# Substitutions in an antibody Fv against molybdopterin synthase sulfur carrier subunit

Target, bacterial molybdopterin synthase sulfur carrier subunit: MTTATATIRVRLFARYAELVGRAEAAVSVSLPATVDDVVRRLRDEFPGARELPERPLAAVNLRQVKLDTRVKDGDEVALLPPIAGG

Starting Fv, numbered sequentially along each chain: VH: EVQLVESGAEVKKPGASVKVSCKASGYTSSISLMHWVRQAPGQRLEWMGWINPNFGDTKYSQKFQDRVTITRDTSASTAYMELSSLRSEDTAIYYCARQDLILFYDSGRMQLRGESYWGQGTLVTVSS VL: QSALTQPASVSGSPGQSITISCTGTSSDFGGSDSVSWFQQHPGKAPKLMLYDNSKRASGVSSRFSGSKSGNTASLTISGLQAEDEADYYCSSADDDYHEVFGGGTKLTVL

The two are predicted to dock like this:
Amino acid sequence: MTTATATIRVRLFARYAELVGRAEAAVSVSLPATVDDVVRRLRDEFPGARELPERPLAAVNLRQVKLDTRVKDGDEVALLPPIAGG
Amino acid sequence: EVQLVESGAEVKKPGASVKVSCKASGYTSSISLMHWVRQAPGQRLEWMGWINPNFGDTKYSQKFQDRVTITRDTSASTAYMELSSLRSEDTAIYYCARQDLILFYDSGRMQLRGESYWGQGTLVTVSS
Amino acid sequence: QSALTQPASVSGSPGQSITISCTGTSSDFGGSDSVSWFQQHPGKAPKLMLYDNSKRASGVSSRFSGSKSGNTASLTISGLQAEDEADYYCSSADDDYHEVFGGGTKLTVL
């Protein structure tokens, strides 16, 4: 079995979109890959992304995940600032 | 709609511990944090910590980190806050508060909104 | 524990507009650069009014609006009504994802 490359869509909200300079991005990762790998690629491609928190809250396809969660081709990763308090 | 119901009022002596429960019912979000916030009589809101009920990870206020433990029981949809080594200044109403981040598609585009739900509060009285 | 700075009290007459400020450090806002506002009537739990600086929570009147510029957030209540008399708290997530509350503002409607 050979490793494949996946294109992961990244959705950004509020401050995170401001830091990256866009609300949506796409990054390529070599599989197997995690959400951490997606965030690292985002930081490599977008200078403002280096100011994202080290461990942002994340979701894959609307479901909250830990950063070590595996991704697959076509997944949409959301990075979530804590925009509502409690 | 999410509803949070806390355990009943407690009277404690100095040096004891108290454990307050917070049961969630109703509609739930895929992304949530359960906060614990207290309020002494006539005083401001004071944040104690939060737990992610899905993963069990926590954050604690620096003021309380040595005395507070926040836990959850996912099968019972219940979070707990335990405060040890109680003092008279710990007399307060203790709230659980749920922070929900709701992701959804609108016209094919992922959107985010927030919700906040609070328990009714649990009075803990610490007296000799 | 860090706290956001709010005025201790504000007052206004029915029909007027009032603004409550909330000031912190860059670190106090570092989690999301977002401020939430809570209303608390005596004897009641707080209720979320605004989040993400300017978004109204479900069921909140359009009389409530908010903004943030730099390290100062504002809650504005227009068309002030008697039931608006309450305590108001701002909050934010800091760099470590700790929640930071303001000291609270008592709004009196005269």

All structures and outcomes here were predicted by computation, and none was measured in the lab.

## Step 1: heavy-chain p.Asn52Met and p.Gln111Trp

Asn52 in CDR-H2 grazed target Gln64, and Gln111 in CDR-H3 brushed target Arg11 and Phe13. With both replaced, the design ranked far worse than the parent sequence and was dropped. The variant could not be placed reliably on the target, and such faint original contacts did not explain the loss.

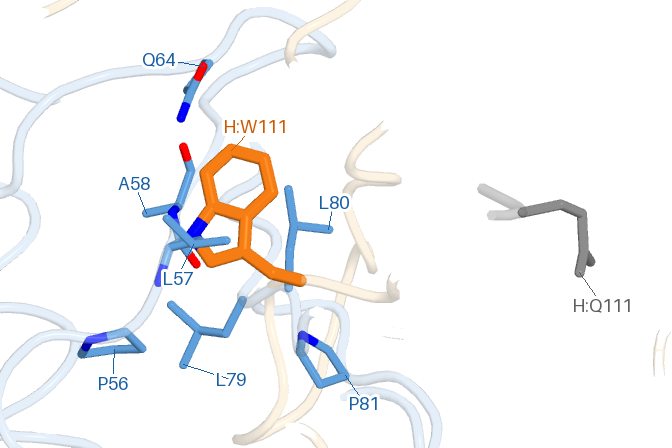
Heavy-chain p.Gln111Trp overlaid on the parent pose, with the old side chain gray, the new one orange, and target residues including Leu57, Gln64 and Leu80 blue. Dashes in these pictures mark polar contacts in a single prediction; the text counts only contacts that most of the models share.

## Step 2: heavy-chain p.Gln99Thr and p.Leu101Gly

In CDR-H3, Gln99 hydrogen-bonded to the backbone of target Ala84, and Leu101 rested against target Ile83. The pair ranked far worse, leaving no dependable binding pose. Shortening these side chains may have removed support for the target's C-terminal tail, though neither substitution was tested alone.

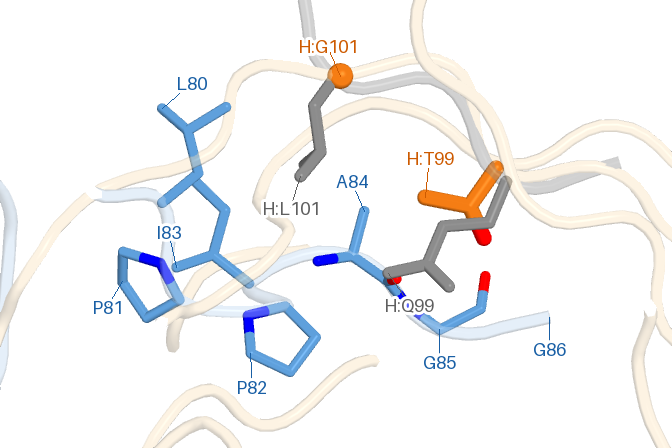
Heavy-chain p.Gln99Thr and p.Leu101Gly overlaid on the parent pose beside target Leu80 through Gly86.

## Step 3: heavy-chain p.Met110Lys and p.Gly114Trp

Met110 in CDR-H3 lay among target Arg11, Phe13, Leu62 and Glu76, while Gly114 in the same loop had no consistent partner. This variant also ranked far worse, and its placement was uncertain. A charge in a partly hydrophobic site or the bulk of tryptophan could have been responsible.

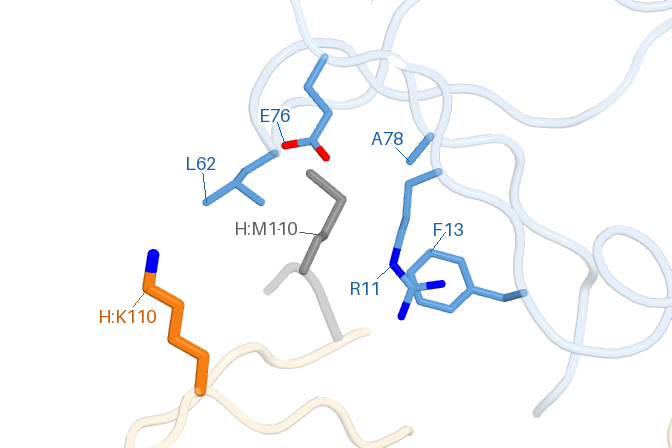
Heavy-chain p.Met110Lys overlaid on the parent pose near target Arg11, Phe13, Leu62 and Glu76.

## Step 4: light-chain p.Asp52Ser

Asp52 in CDR-L2 only just reached target Ala14. Serine ranked better and entered the parent sequence. It made no lasting contact, and light-chain Phe101 lost its contact with target Gly86, so the interface offered no clear reason for the gain.

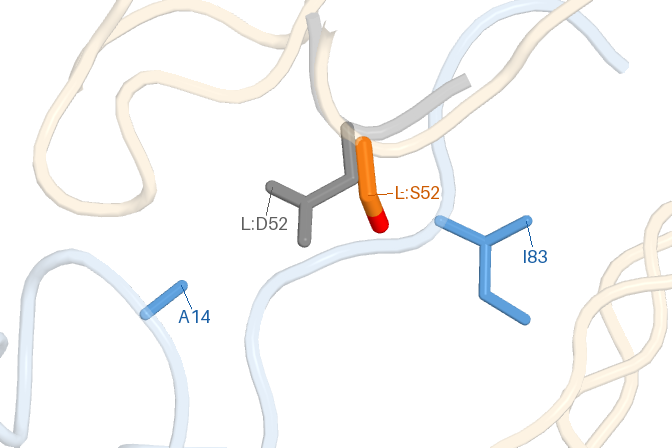
Light-chain p.Asp52Ser near target Ala14 and Ile83.

## Step 5: heavy-chain p.Gln99Tyr

In the updated parent sequence, Gln99 of CDR-H3 sat against target Ile83 and Gly86. The substitution ranked far worse. Tyrosine met target Ala84 instead and the pose shifted, separating heavy-chain Leu101 from target Ile83 and breaking the hydrogen bond from light-chain Ser36 to the target Ala84 backbone. The ring was probably too large for the space beside the tail.

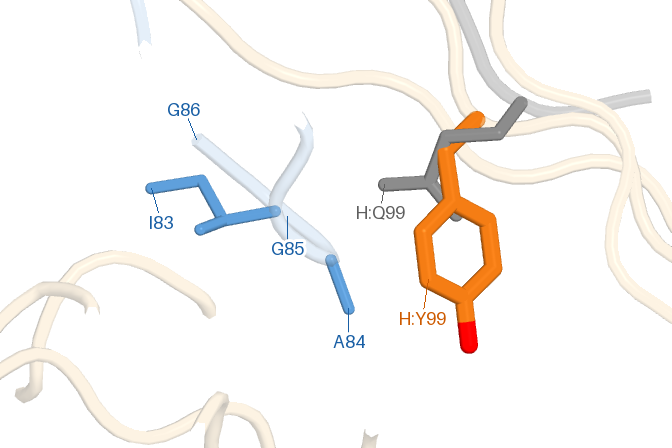
Heavy-chain p.Gln99Tyr beside target Ile83 through Gly86.

## Step 6: heavy-chain p.Tyr105Phe

Tyr105 in CDR-H3 leaned on target Leu62 and hydrogen-bonded to target Glu76. Phenylalanine ranked far worse and gave no trustworthy model of the complex. Since only the hydroxyl was removed, its bond to the carboxylate likely helped anchor the loop.

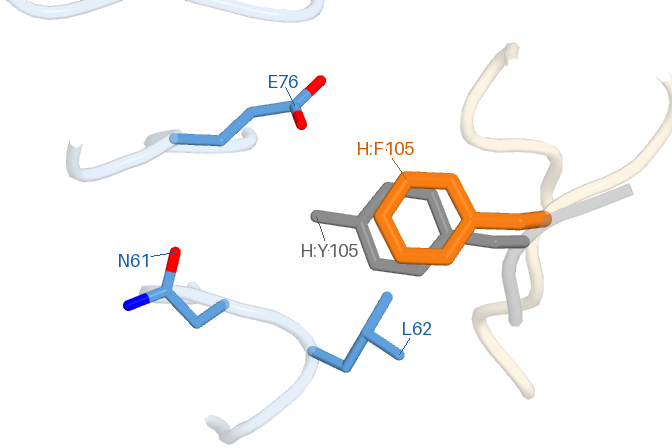
Heavy-chain p.Tyr105Phe with target Asn61, Leu62 and Glu76.

## Step 7: heavy-chain p.Met110Pro

Met110 in CDR-H3 hydrogen-bonded through its backbone to target Arg11, and also touched target Phe13, Leu62, Glu76 and Ala78. With proline there, the design ranked far worse and had no well-defined pose. Proline lacks an amide hydrogen, restricts the backbone and has little reach, so it may have disrupted both bonding and packing.

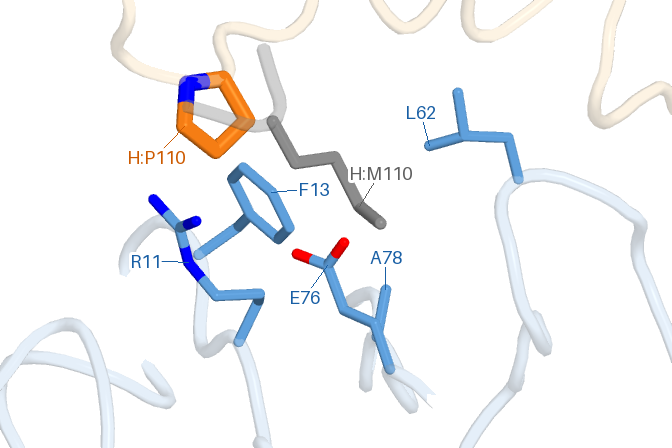
Heavy-chain p.Met110Pro among target Arg11, Phe13, Leu62, Glu76 and Ala78.

## Step 8: light-chain p.Glu99Gln

Glu99 in CDR-L3 touched target Ala84 and hydrogen-bonded to the backbone of target Gly85. The neutral amide ranked better and was carried forward. The hydrogen bond remained, while light-chain Ser32, Ser91 and Phe101 gained contacts with target Tyr16, Ala84 and Gly85, respectively. Removing a negative charge near the tail's carbonyls and terminal carboxylate plausibly helped.

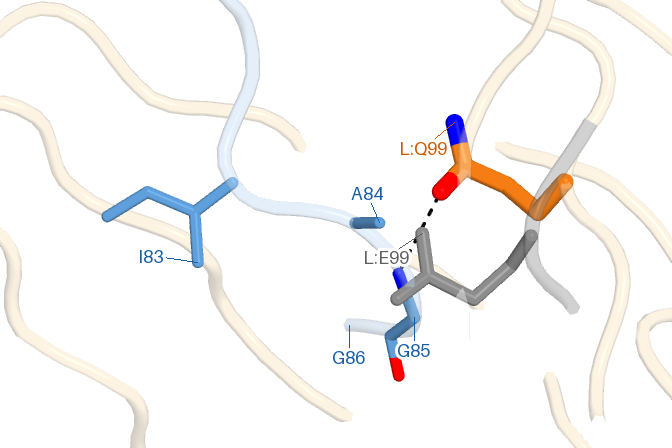
Light-chain p.Glu99Gln alongside target Ile83 through Gly86.

## Step 9: heavy-chain p.Met110Ile

Met110 in CDR-H3 still spanned target Arg11, Phe13, Leu62, Glu76 and Ala78. Isoleucine ranked worse, so methionine stayed. The new residue kept the backbone hydrogen bond and most of the packing but missed target Ala78, and heavy-chain Leu103 came away from target Phe13. The site seemed to prefer a long, flexible hydrophobic side chain to a branched one.

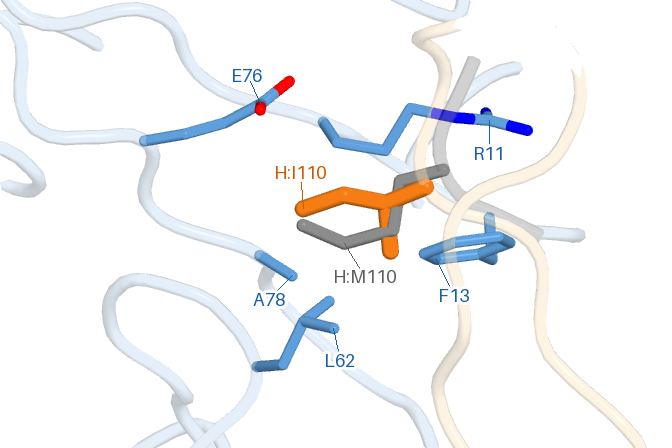
Heavy-chain p.Met110Ile with target Arg11, Phe13, Leu62, Glu76 and Ala78.

## Step 10: light-chain p.Gly31Tyr

Gly31 in CDR-L1 skimmed target Arg15, Tyr16, Leu19, Glu51 and Pro53. The variant ranked about level with the parent sequence and was not kept. Its ring settled against target Tyr16 and Pro53, but the contacts gained in step 8 disappeared, perhaps cancelling the benefit.

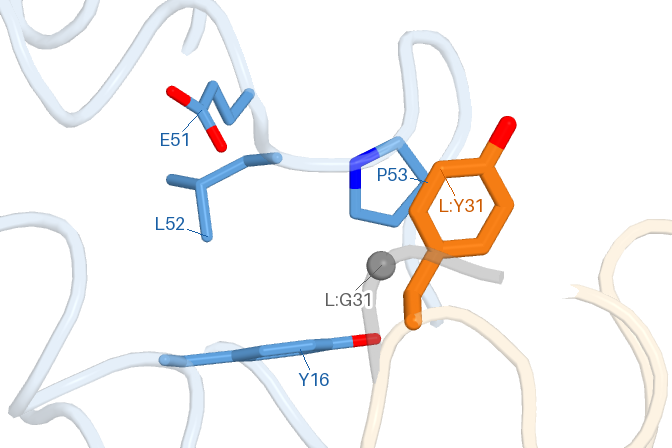
Light-chain p.Gly31Tyr near target Tyr16, Glu51, Leu52 and Pro53.

## Step 11: heavy-chain p.Gly114Val

Gly114 in CDR-H3 made only glancing contact with target Ile83. Valine ranked better and joined the parent sequence. It packed against that isoleucine, taking over from heavy-chain Gln99 and Leu101. Heavy-chain His35 and Gln99 now met target Gly85, and heavy-chain Trp118 hydrogen-bonded to the target Gly86 backbone. A compact hydrophobic partner for the isoleucine may have seated the tail more snugly.

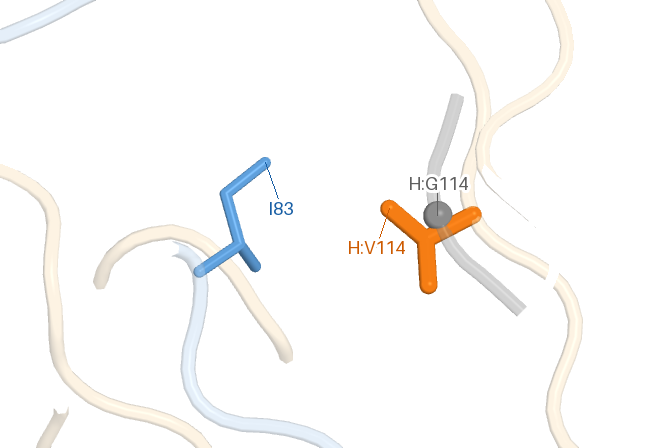
Heavy-chain p.Gly114Val beside target Ile83.

## Step 12: light-chain p.Ser52Asp

Ser52 in CDR-L2 lay at the fringe of target Ile83. Restoring aspartate left the ranking about unchanged, and serine was retained. Aspartate again just reached target Ala14. Because the reversal did not undo the gain of step 4, any preference here appeared to depend on the surrounding sequence.

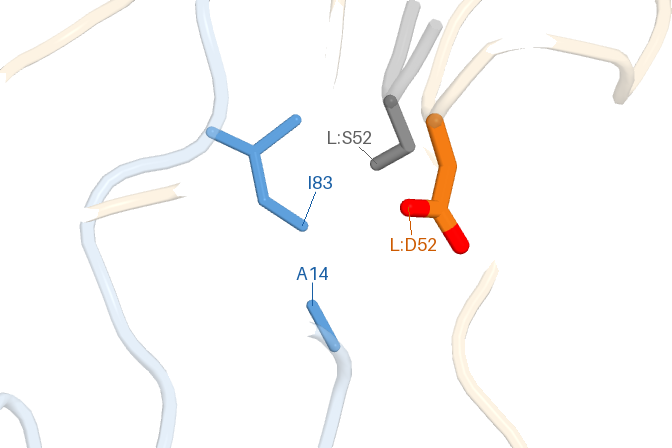
Light-chain p.Ser52Asp with target Ala14 and Ile83.

## Step 13: heavy-chain p.Leu112Ser

Leu112 in CDR-H3 bridged target Phe13 and Leu80. The serine variant ranked far worse. Serine reached only the phenylalanine, and heavy-chain Leu103 also lost target Leu80, although heavy-chain Leu101 picked it up. Hydrogen bonds to the tail rearranged too. A small polar residue probably covered this hydrophobic surface poorly.

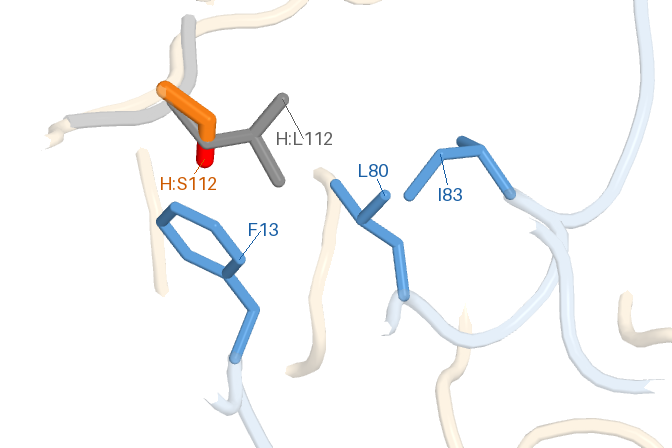
Heavy-chain p.Leu112Ser near target Phe13, Leu80 and Ile83.

## Step 14: light-chain p.Gly30Glu

Gly30 in CDR-L1 had no persistent contact with the target. Glutamate ranked about the same and was not adopted. It found no partner either, suggesting that the position lay outside the interface.

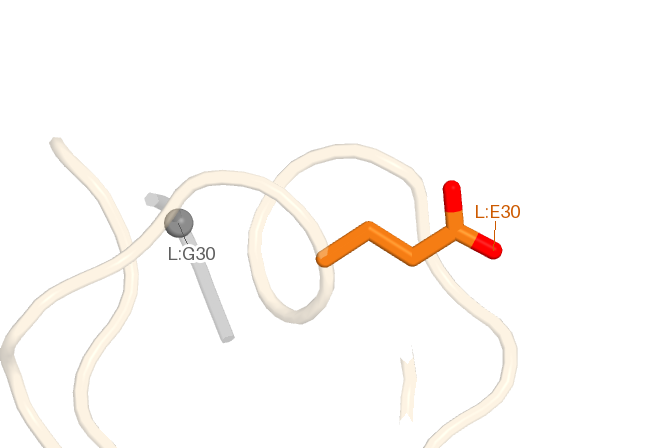
Light-chain p.Gly30Glu, with the parent overlaid on the new pose and no target residue close enough to draw.

## Step 15: light-chain p.Tyr97Trp and p.His98Arg

In CDR-L3, Tyr97 lay against target Leu57, Pro81 and Pro82 and hydrogen-bonded to the backbones of target Leu57 and Leu80. His98 had no regular contact. Together the substitutions ranked better, and both passed into the parent sequence.

Light-chain Trp97 gave up those hydrogen bonds but extended its packing to target Ile83, while its arginine neighbor stayed off the target. Light-chain Gln99 and Phe101 gained contact with target Gly86 as heavy-chain Ala97 and Ser116 lost it, and heavy-chain Arg109 no longer sat near the like charge of target Arg11. The larger ring may have suited this nonpolar patch, but the gain could not be assigned to either substitution.

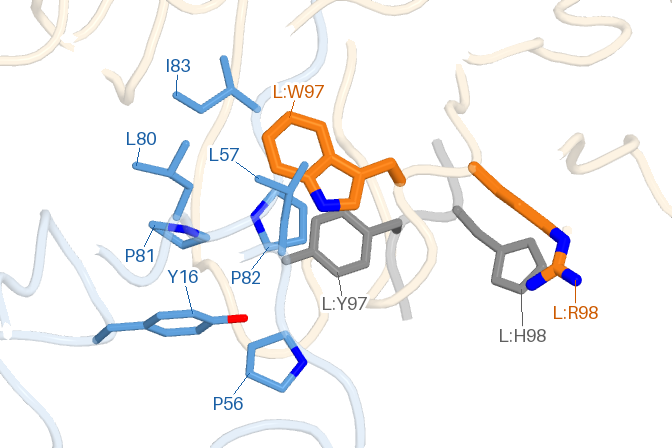
Light-chain p.Tyr97Trp and p.His98Arg with target residues including Leu57, Pro81, Pro82 and Ile83.

## Step 16: heavy-chain p.Ser32Pro and light-chain p.Asp33Ser

Ser32 in CDR-H1 brushed target Gln64. Asp33 in CDR-L1 touched target Arg15 but also lay near the negative charge of target Glu18. The pair ranked roughly even with the parent sequence and was set aside. Neither new residue held a contact, though light-chain Ser32 moved from target Pro82 to target Arg15 and Tyr16. Relief of charge repulsion may have balanced the lost packing.

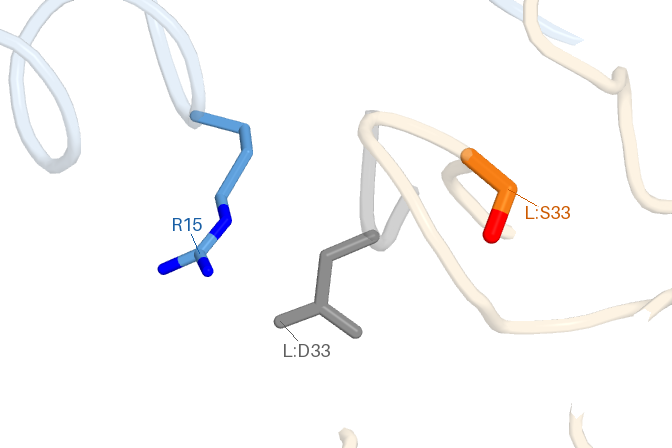
Light-chain p.Asp33Ser beside target Arg15.

## Step 17: heavy-chain p.Ser116His

Ser116 in CDR-H3 no longer had a stable partner on the target. Histidine made little difference to the ranking and was not kept. It touched target Gly85 and hydrogen-bonded to its backbone, but heavy-chain Val114 lost target Ile83, apparently trading one hold on the tail for another.

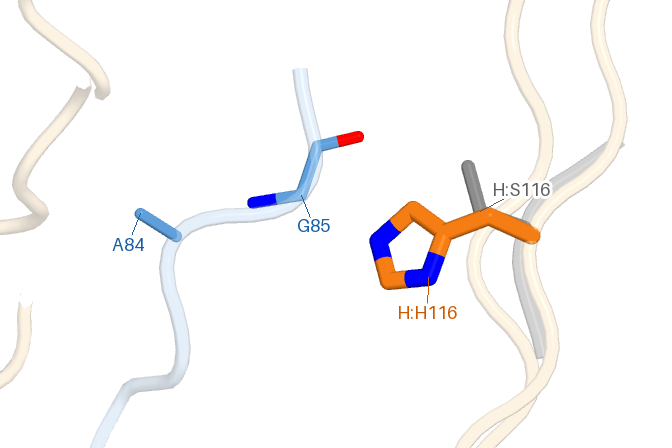
Heavy-chain p.Ser116His near target Ala84 and Gly85.

## Step 18: heavy-chain p.Leu103Lys

Leu103 in CDR-H3 nestled among target Phe13, Leu62 and Leu80. Lysine ranked far worse, and no reliable pose emerged. Burying a charge among these nonpolar side chains was the likely cost.

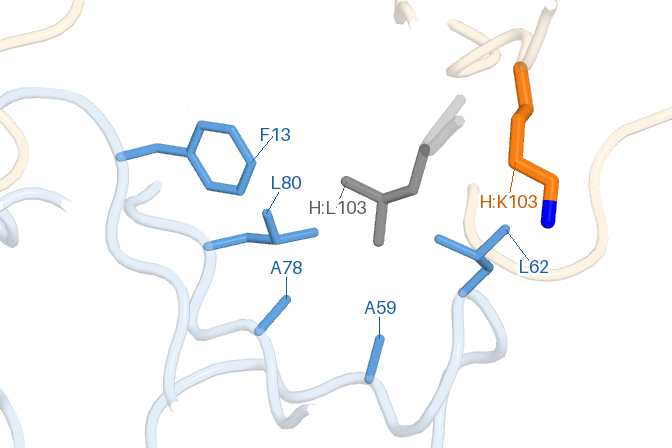
Heavy-chain p.Leu103Lys overlaid on the parent pose among target Phe13, Ala59, Leu62, Ala78 and Leu80.

## The resulting design

The best design came from step 15 and ranked far better than the start, with a confidently predicted interface. It carried heavy-chain p.Gly114Val and light-chain p.Asp52Ser, p.Tyr97Trp, p.His98Arg and p.Glu99Gln.

Final sequence: VH: EVQLVESGAEVKKPGASVKVSCKASGYTSSISLMHWVRQAPGQRLEWMGWINPNFGDTKYSQKFQDRVTITRDTSASTAYMELSSLRSEDTAIYYCARQDLILFYDSGRMQLRVESYWGQGTLVTVSS VL: QSALTQPASVSGSPGQSITISCTGTSSDFGGSDSVSWFQQHPGKAPKLMLYSNSKRASGVSSRFSGSKSGNTASLTISGLQAEDEADYYCSSADDDWRQVFGGGTKLTVL

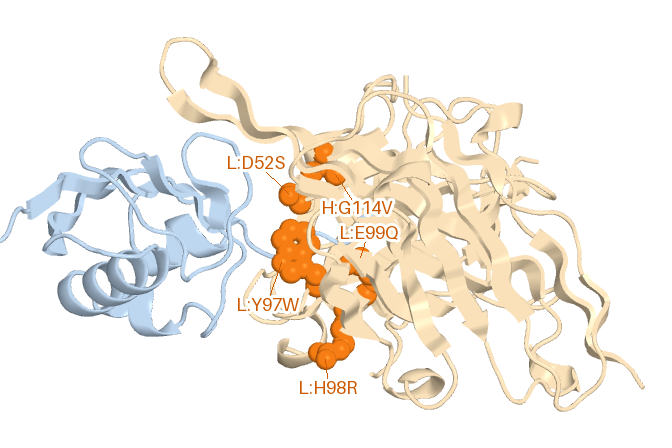
The whole final complex, with the target pale blue, the binder pale orange and side chains that differ from the start as orange spheres.

## What the predictions favored

On the target surface around Phe13, Leu62 and Leu80, the predictions favored a hydrophobic CDR-H3, with leucines at heavy-chain 103 and 112 and the long reach of heavy-chain Met110. Polar anchors bordered this patch: the backbone of that methionine bonded to target Arg11, and the hydroxyl of heavy-chain Tyr105 to target Glu76.

Around the target's tail, Ile83 through Gly86, they favored neutral hydrogen-bonding glutamines at both heavy-chain and light-chain position 99, plus a compact hydrophobic residue at heavy-chain 114. Light-chain Trp97, tested only alongside light-chain Arg98, covered target Leu57, Pro81 and Pro82.

The predictions argued against a charge at heavy-chain 103, a small polar residue at heavy-chain 112, proline or branching at heavy-chain 110, an aromatic ring at heavy-chain 99 and loss of the hydroxyl at heavy-chain 105. The CDR-L1 substitutions made little difference, and a new contact did not by itself make a design rank better.